The starting design was a 69-residue minibinder that laid two helices against its target, an IPExxxVDY family protein from unclassified Bacteroidota.

Target sequence: MPRKHTLAYVSQEEYRVIAIISSLKDYRFTFFLNQVLGIDLIHYDDIAYARSGDVMCTYSWFCFHDAQLHTNYYLISNKHSGGALLATVKEADYLLLIKNLTDPDRVKQLVSDIRTITNVVTAFEVQPQSVKDMNALLDTNENHEMEQLMKK

Starting binder sequence: DEEEEDLTEEEELERNMELLKRFAALAKTVAKIFGPSPEVEEMLEGLEQFFEKHPEMREKYEEYLAENQ

The predicted pose of the binder on its target:
């Protein structure tokens, strides 16, 4: 069994982040998202994230690895009664994280495709450097991904 | 909550209005943090696409904003 890998530093430049407002619940939103983006997000265990104080909150977590492009997609719920995952965009319902997207024009197309979903009022890219807690989220996401993929 | 298979026209309008109220709250936060920025421009482009899908909602949103200045 390989040793647990903790990324001591996560390069924000490897990531693109899209914030989304939608009334759809996670399974339904993910169904339409997969259809319009041509990907296959699959539901894994919820990701745990420590909020202020002792409060540990869990958020729905979906993942897809595109082996041909070496691109990873993560759809994460942003809403919880204990607080939003990213407070900077607390009114957003979902965050779509994309690791290792090499085509800069692809993000604009992804955003445009997401906006075609009927129950989406907006989607927009957030620069990771503009968000105070982004490194903590990205580090937590990478540890969670390793844990989920090592189970099988 | 509930399955969305058979929303009445009134129920769909209410849900769309709720989404727009949440958009208005987000827009205030994003504009404060990012200022004039690509994030703000993209967010507003999304709203225009929403109005293309739901043209009846533009006037209702404008009325909401006027009442909640």
């Amino acid at each position: 069994m390989p040793r647990k890998h903790t990324l001591a530093y996560v390069s924000q430049e490897e990531y693109r982040v899209i914030a989304i407002i939608s009334s759809l619940k996670d399974y339904r939103f993910t169904f339409f998202l997969n259809q319009v983006l041509g990907i296959d997000l699959i539901h894994y265990d919820d990701i745990a994230y420590a909020r202020s104080g002792d409060v540990m909150c869990t958020y729905s977590w979906f993942c897809f690895h595109d082996a041909q492009l070496h691109t990873n997609y993560y759809l994460i719920s942003n809403k919880h009664s204990g607080g939003a995952l990213l407070a900077t965009v607390k009114e957003a319902d979902y965050l779509l994280l994309i690791k290792n997207l090499t085509d800069p024009d692809r993000v604009k197309q992804l955003v445009s495709d997401i906006r075609t979903i009927t129950n989406v009022v907006t989607a927009f890219e957030v620069q990771p450097q503009s968000v105070k807690d982004m490194n903590a989220l990205l580090d937590t996401n990478e540890n969670h991904e390793m844990e989920q993929l090592m189970k099988k | 909550d509930e399955e969305e298979e058979d929303l009445t026209e009134e129920e769909e309008l209410e849900r769309n209005m709720e989404l727009l109220k949440r958009f208005a709250a987000l827009a205030k936060t994003v504009a404060k943090i990012f200022g004039p920025s690509p994030e703000v421009e993209e967010m507003l482009e999304g709203l225009e696409q929403f109005f293309e899908k739901h043209p009846e909602m533009r006037e209702k949103y404008e009325e909401y904003l006027a009442e909640n200045q």

All structures and outcomes here reflect how a structure prediction model saw the interface, and none was measured in a lab.

On the binder's first helix, F23, L26 and V30 covered a largely nonpolar patch formed by the target's strand residues I21, V121, T122 and F124. Binder R22 made a salt bridge with target D93, while I33 and F34 reached the target's loop residue T88. On the second helix, M43 rested on target F124, F50 met target V121, and E45 paired with target R115. Each round applied swaps to the best binder so far, called the running best.

## Round 1: E4A, E39D, G46N, H54Y

These swaps were disfavored by the calculation. No reliable pose emerged, so any explanation is an inference. Binder G46 had lain beside target R115, V121 and T122, where asparagine may not have fitted, and shortening E39 may have cost its hydrogen bond to the backbone of target Q127.

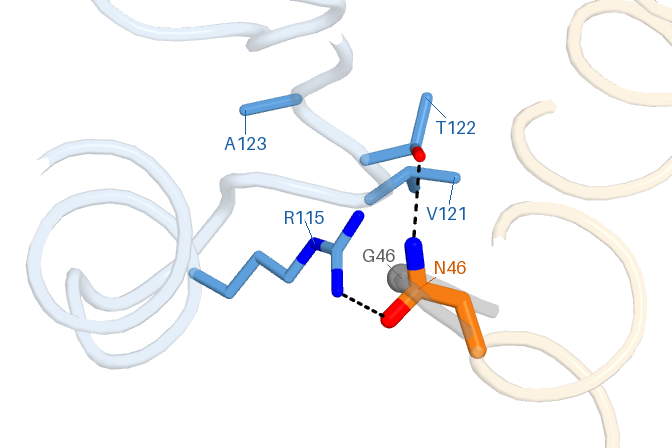
G46N near target R115, V121 and T122, with the old residue in gray, the new in orange and the target's residues in blue. Dashes in these pictures mark polar contacts in a single prediction; a bond that most other predictions lack is treated as absent in the text.

## Round 2: E3K, L19F, F34W, G46K

This set was expected to hurt badly, and the binder could not be placed with confidence. L19 had rested on target S22 and S23, and F34 on target T88 and S130. Enlarging both while putting lysine at position 46 may have crowded the interface.

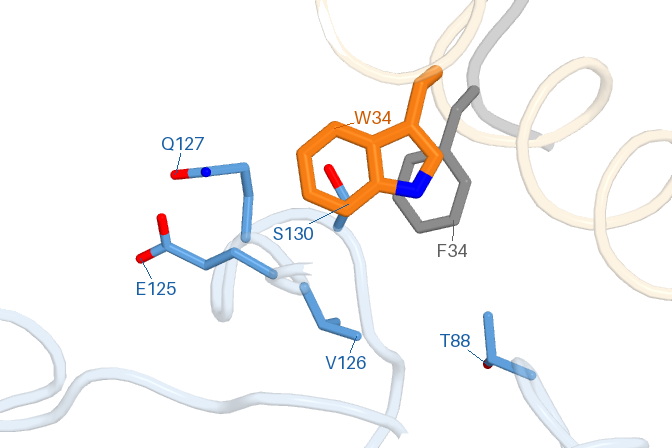
F34W beside target T88, Q127 and S130.

## Round 3: E3W, R15Y, R22D, F23Q

The modelled interaction got much weaker, leaving no dependable pose. R22D put a negative charge where arginine had paired with target D93, plausibly turning attraction into repulsion. F23Q also removed the ring that had covered target V121 and T122.

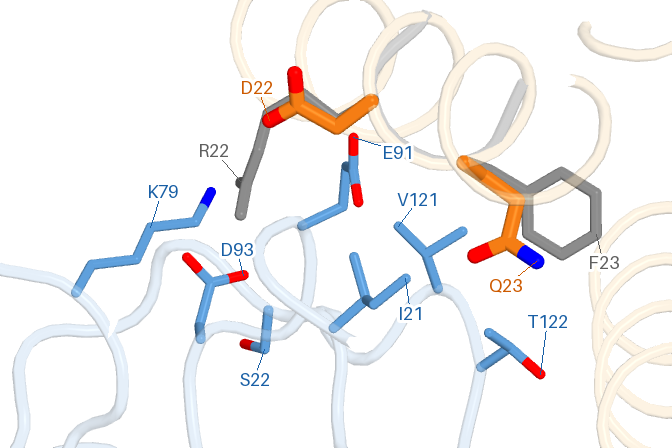
R22D and F23Q with target E91, D93, V121 and T122.

## Round 4: L19Y, I33L, E39D, Q49N

Together these swaps were computed to be very unfavorable, and the pose was unresolved. Tyrosine may have been too bulky against target S22 and S23, while the shorter D39 and N49 may have fallen short of target F124 and R115, respectively.

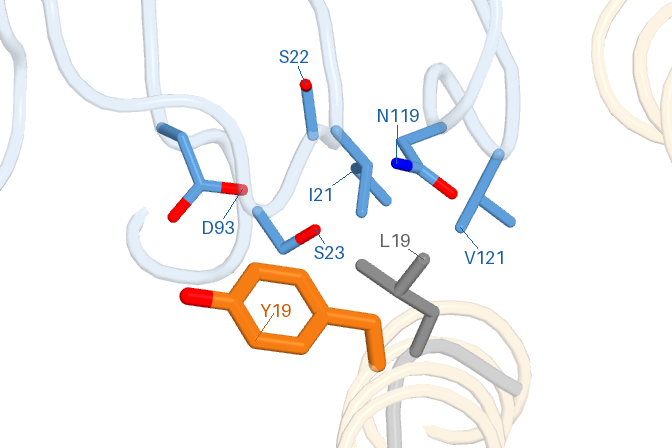
L19Y near target S22, S23 and V121.

## Round 5: E3F, E4G, I33L, E42D

The modelled interaction stayed about the same, so the starting design remained the running best. Binder L33 leaned on target T88 as isoleucine had. D42 kept its contacts with target F124 and the E125 backbone and gained a salt bridge to target R115, but binder F34 slipped off target T88.

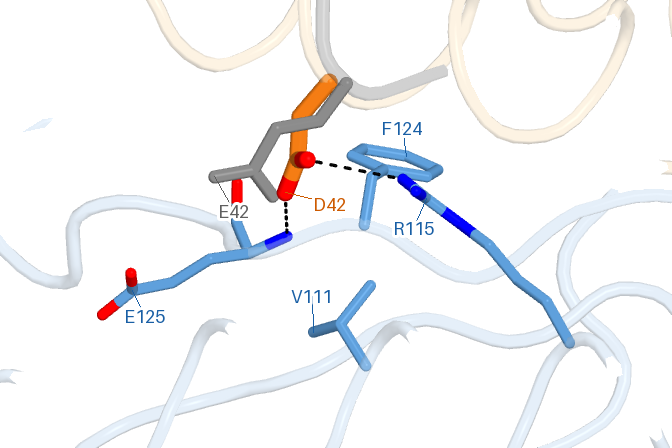
E42D among target R115, F124 and E125.

## Round 6: I33M, F34Y

This pair was strongly favored by the calculation, and both swaps were carried into a new running best. On the first helix, M33 kept the contact with target T88 and also reached target S130. Y34 lay against target Q127 and S130, hydrogen bonding to the backbone of the former and to the serine as well.

Tyrosine adds a hydroxyl to phenylalanine's ring, which probably suited this polar loop, although neither swap was tested alone. Elsewhere, binder L19 gained contact with target V121, and K53 lost its bond to the backbone of target V120.

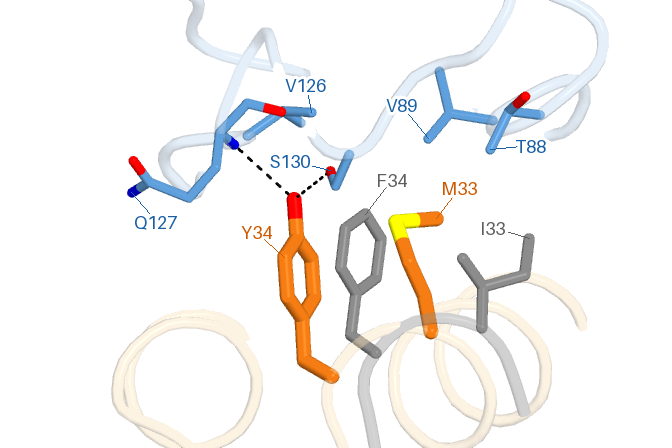
I33M and F34Y with target T88, Q127 and S130.

## Round 7: Y34N, K53D

These swaps were expected to hurt greatly, and no trustworthy pose was found. Asparagine probably could not match the reach of Y34 toward target Q127 and S130. Aspartate, for its part, could not donate the hydrogen bonds that K53 had offered the backbone of target R115 and I117.

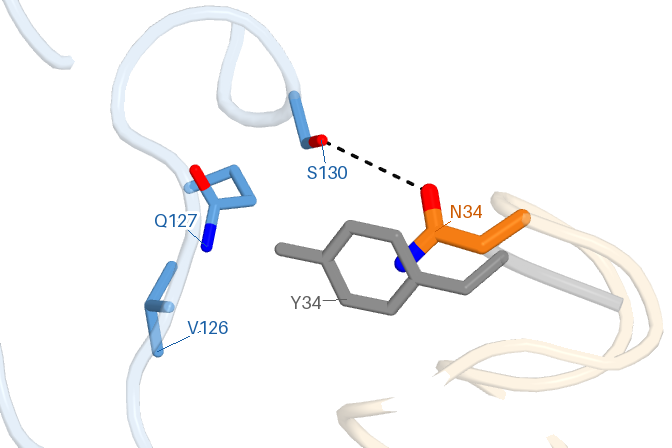
Y34N beside target V126, Q127 and S130.

## Round 8: E39A, E42Q

The modelled interaction got weaker. Binder A39 lost glutamate's hydrogen bond to target Q127 and only grazed the surface. Q42 retained its contacts with target F124 and the E125 backbone, which made the truncation at position 39 the likelier cause, though an unproven one.

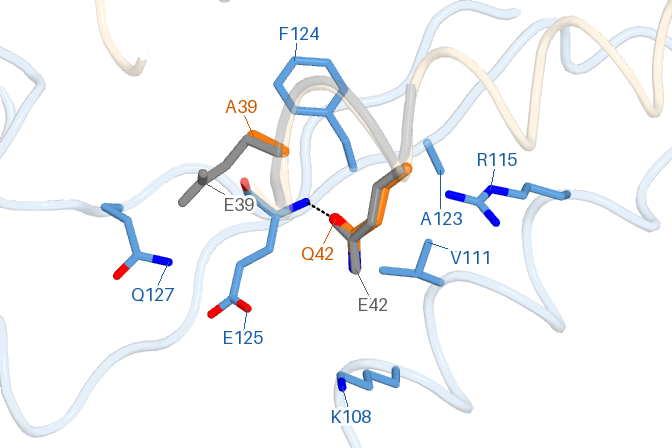
E39A and E42Q near target F124, E125 and Q127.

## Round 9: R15Y, G46Y

The calculation heavily disfavored the two tyrosines and settled on no clear pose. Binder R15 had touched target S23 and hydrogen bonded to target N119. Those contacts were put at risk, and a ring replacing G46 may have pushed the second helix away from the target.

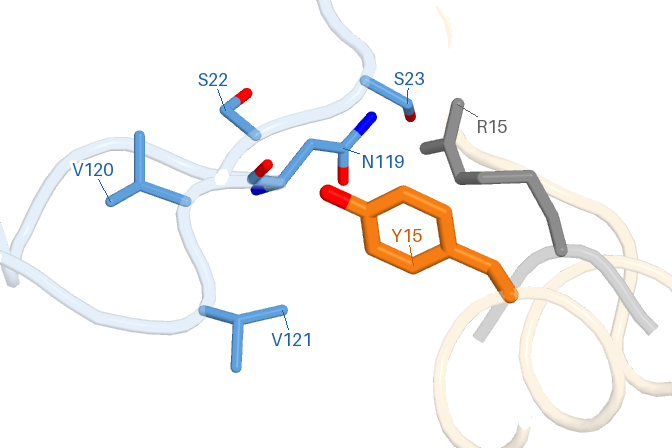
R15Y beside target S23 and N119.

## Round 10: D1Q, M43H

This pair was computed to be highly unfavorable. Binder H43 still touched target F124, but its backbone no longer hydrogen bonded to target T122. The bonds from R15 to target N119 and from Y34 to target S130 also disappeared. Since D1 had only brushed the target, the likelier problem was a rigid, polar ring replacing flexible methionine.

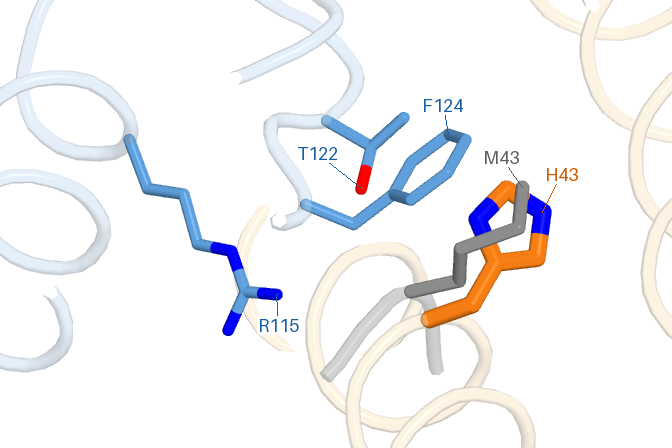
M43H with target R115, T122 and F124.

## Round 11: L19V, R22I, M33R, F50I

With these swaps the modelled interaction got far weaker, and the pose became uncertain. Isoleucine could not preserve the salt bridge from R22 to target D93. L19 and F50 had both pressed on target V121, so shrinking them may have uncovered that nonpolar spot.

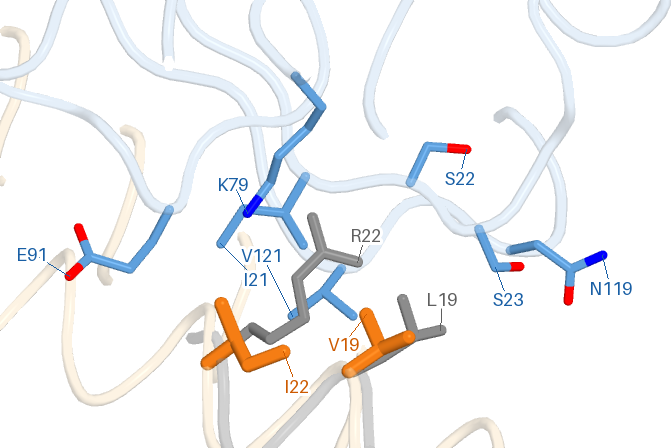
L19V and R22I laid onto the earlier design's pose, near target S23, E91 and V121.

## Round 12: E4D, Y34W, E39F, Q49I

This combination was strongly disfavored by the calculation and gave no reliable placement. Binder Y34 and E39 had both hydrogen bonded to target Q127. Tryptophan lacks the hydroxyl and phenylalanine the carboxylate, so the new rings may have matched that loop poorly.

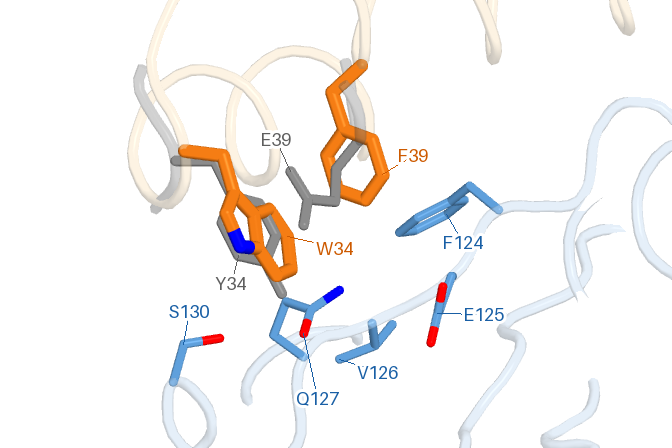
Y34W and E39F near target F124, Q127 and S130.

## Round 13: L19E, L20Q, E42F, F50L

These swaps were expected to hurt severely, and the new contacts could not be established. Binder L19, F50 and, more faintly, L20 had all met target V121. Adding charge and polarity there while removing a ring probably eroded the hydrophobic packing. E42F also introduced bulk beside target F124.

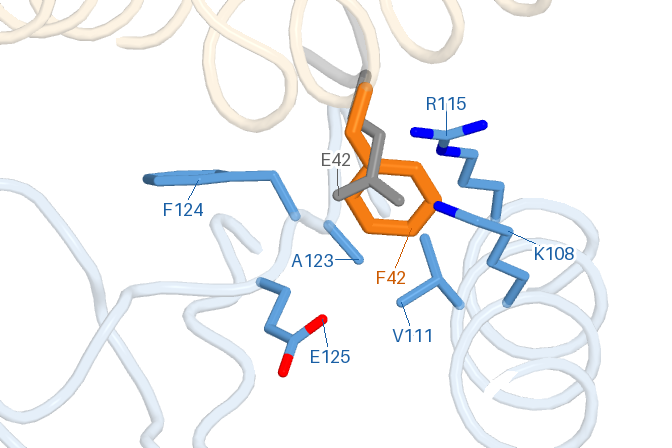
E42F laid onto the earlier design's pose, beside target R115, F124 and E125.

## Round 14: E39T, K53Q

The pair was computed to be roughly neutral and was not kept. Binder T39 traded the hydrogen bond to target Q127 for packing against target F124. Q53 lost lysine's bonds to the target backbone, while E42 gained contact with target V111. The new packing may have offset the lost bonds.

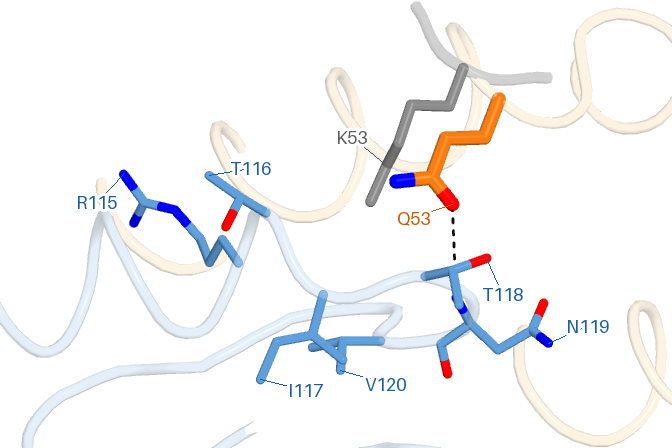
K53Q alongside target R115 through V120.

## Round 15: E5K, F23Y, E42Q, F50W

The modelled interaction got stronger, and all four swaps entered the running best. Binder Y23 still covered target I21, V121 and T122, W50 stayed on target V121, and Q42 held target F124 and the E125 backbone. K5 made no lasting contact.

Larger rings may have filled the space better, but the contacts did not explain the gain. Indeed, binder R15 lost its hydrogen bond to target N119.

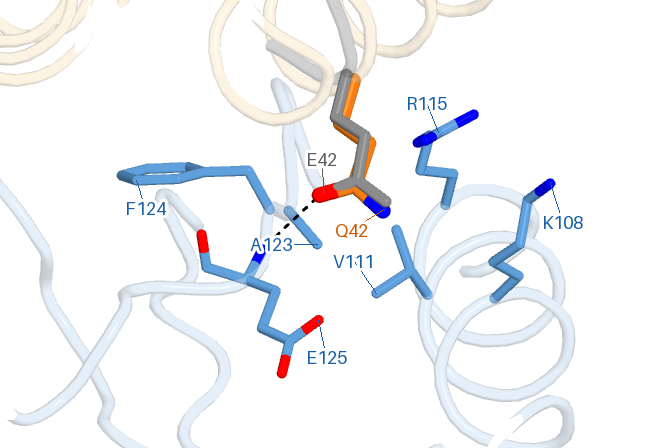
E42Q with target R115, F124 and E125.

## Round 16: G46S, E52K

These swaps were computed to be very unfavorable. Binder S46 gained hydrogen bonds to target R115 and the A123 backbone, yet the backbone bonds from M43 to target T122 and from L47 to target V121 vanished, and Y23 left target I21. Position 52 had no stable contact before or after, suggesting that even serine wedged the surfaces apart. New hydrogen bonds can cost more than they bring.

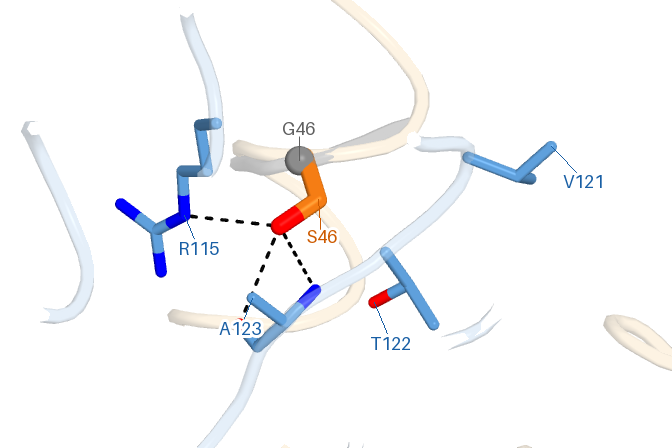
G46S among target R115, V121, T122 and A123.

## Round 17: E4Y, M33Y

This pair was expected neither to help nor to hurt, and the running best stood. Binder Y33 remained on target T88, while Y4 merely skimmed the target. Y34 exchanged its hydrogen bonds to target Q127 and S130 for bonding to target T88, and binder T29 picked up target T88 and E91, apparently an even trade.

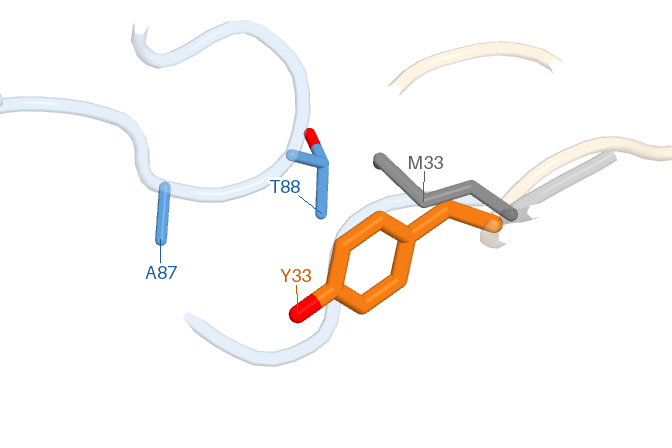
M33Y beside target A87 and T88, with the old binder laid onto the new pose.

## Round 18: Y23F, G46S, Q49V, K53D

The calculation disfavored this set. Binder F23 no longer reached target I21, V49 scarcely met target R115, and D53 lost lysine's bond to the backbone of target T116. S46 again bonded to target R115 and A123, and again the design as a whole fared worse.

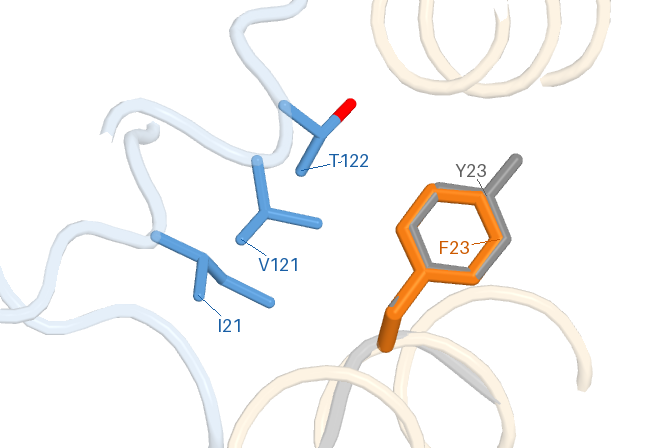
Y23F with target I21, V121 and T122.

## Round 19: D1E, L19K, Y23S, Y34R

The modelled interaction got much weaker, with no convincing pose. L19K brought charge toward target V121, Y23S removed the ring over target I21 and V121, and Y34R replaced the ring against target Q127 and S130. Any of these could have contributed.

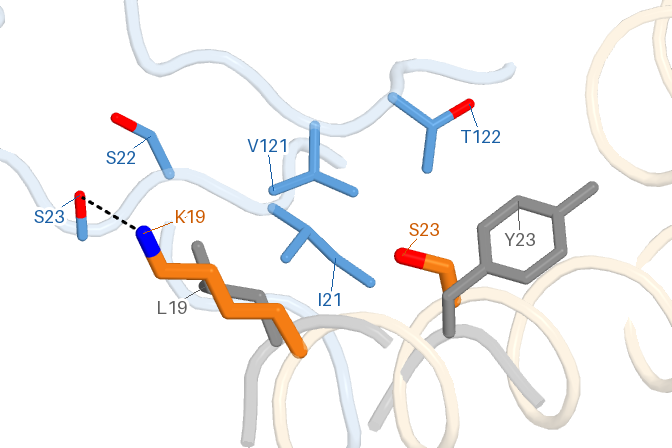
L19K and Y23S near target I21, S23 and V121.

## What this target wants

The best design overall came from round 15 and carried E5K, F23Y, I33M, F34Y, E42Q and F50W. The calculation strongly favored it over the start and predicted its interface with confidence.

Final binder sequence: DEEEKDLTEEEELERNMELLKRYAALAKTVAKMYGPSPEVEQMLEGLEQWFEKHPEMREKYEEYLAENQ

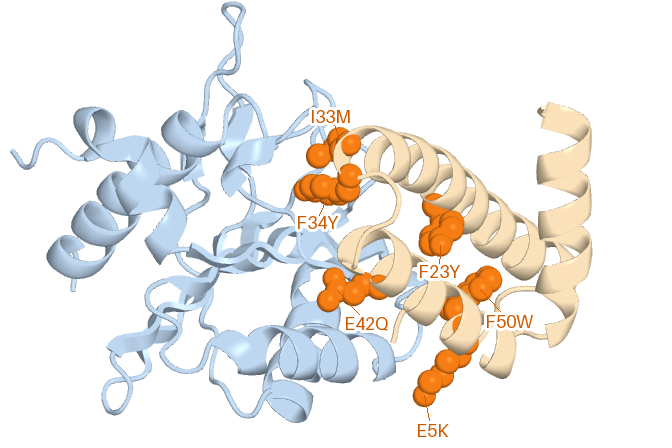
The whole final complex, with the target in pale blue, the binder in pale orange and side chains that differ from the start as orange spheres.

Because swaps always came in groups, preferences at single positions remain inferences. The predictions favored a hydrophobic and aromatic center, with binder L19, Y23 and W50 around target V121, and L26, V30 and M43 on target F124. At the rim they favored Y34 against the target's Q127 and S130 loop, paired with M33, though position 33 accepted several large uncharged side chains. The favored designs also kept salt bridges from binder R22 to target D93 and from E45 to target R115.

Binder position 42 accommodated glutamate, aspartate or glutamine, and threonine at 39 was tolerated together with glutamine at 53. Designs that put charge or polarity into the center at 19 or 43, removed the ring at 23 or 34, or replaced R22 were disfavored. So was every design with a side chain at binder position 46, where the predictions favored glycine, probably because it let the second helix lie close against the target's strand.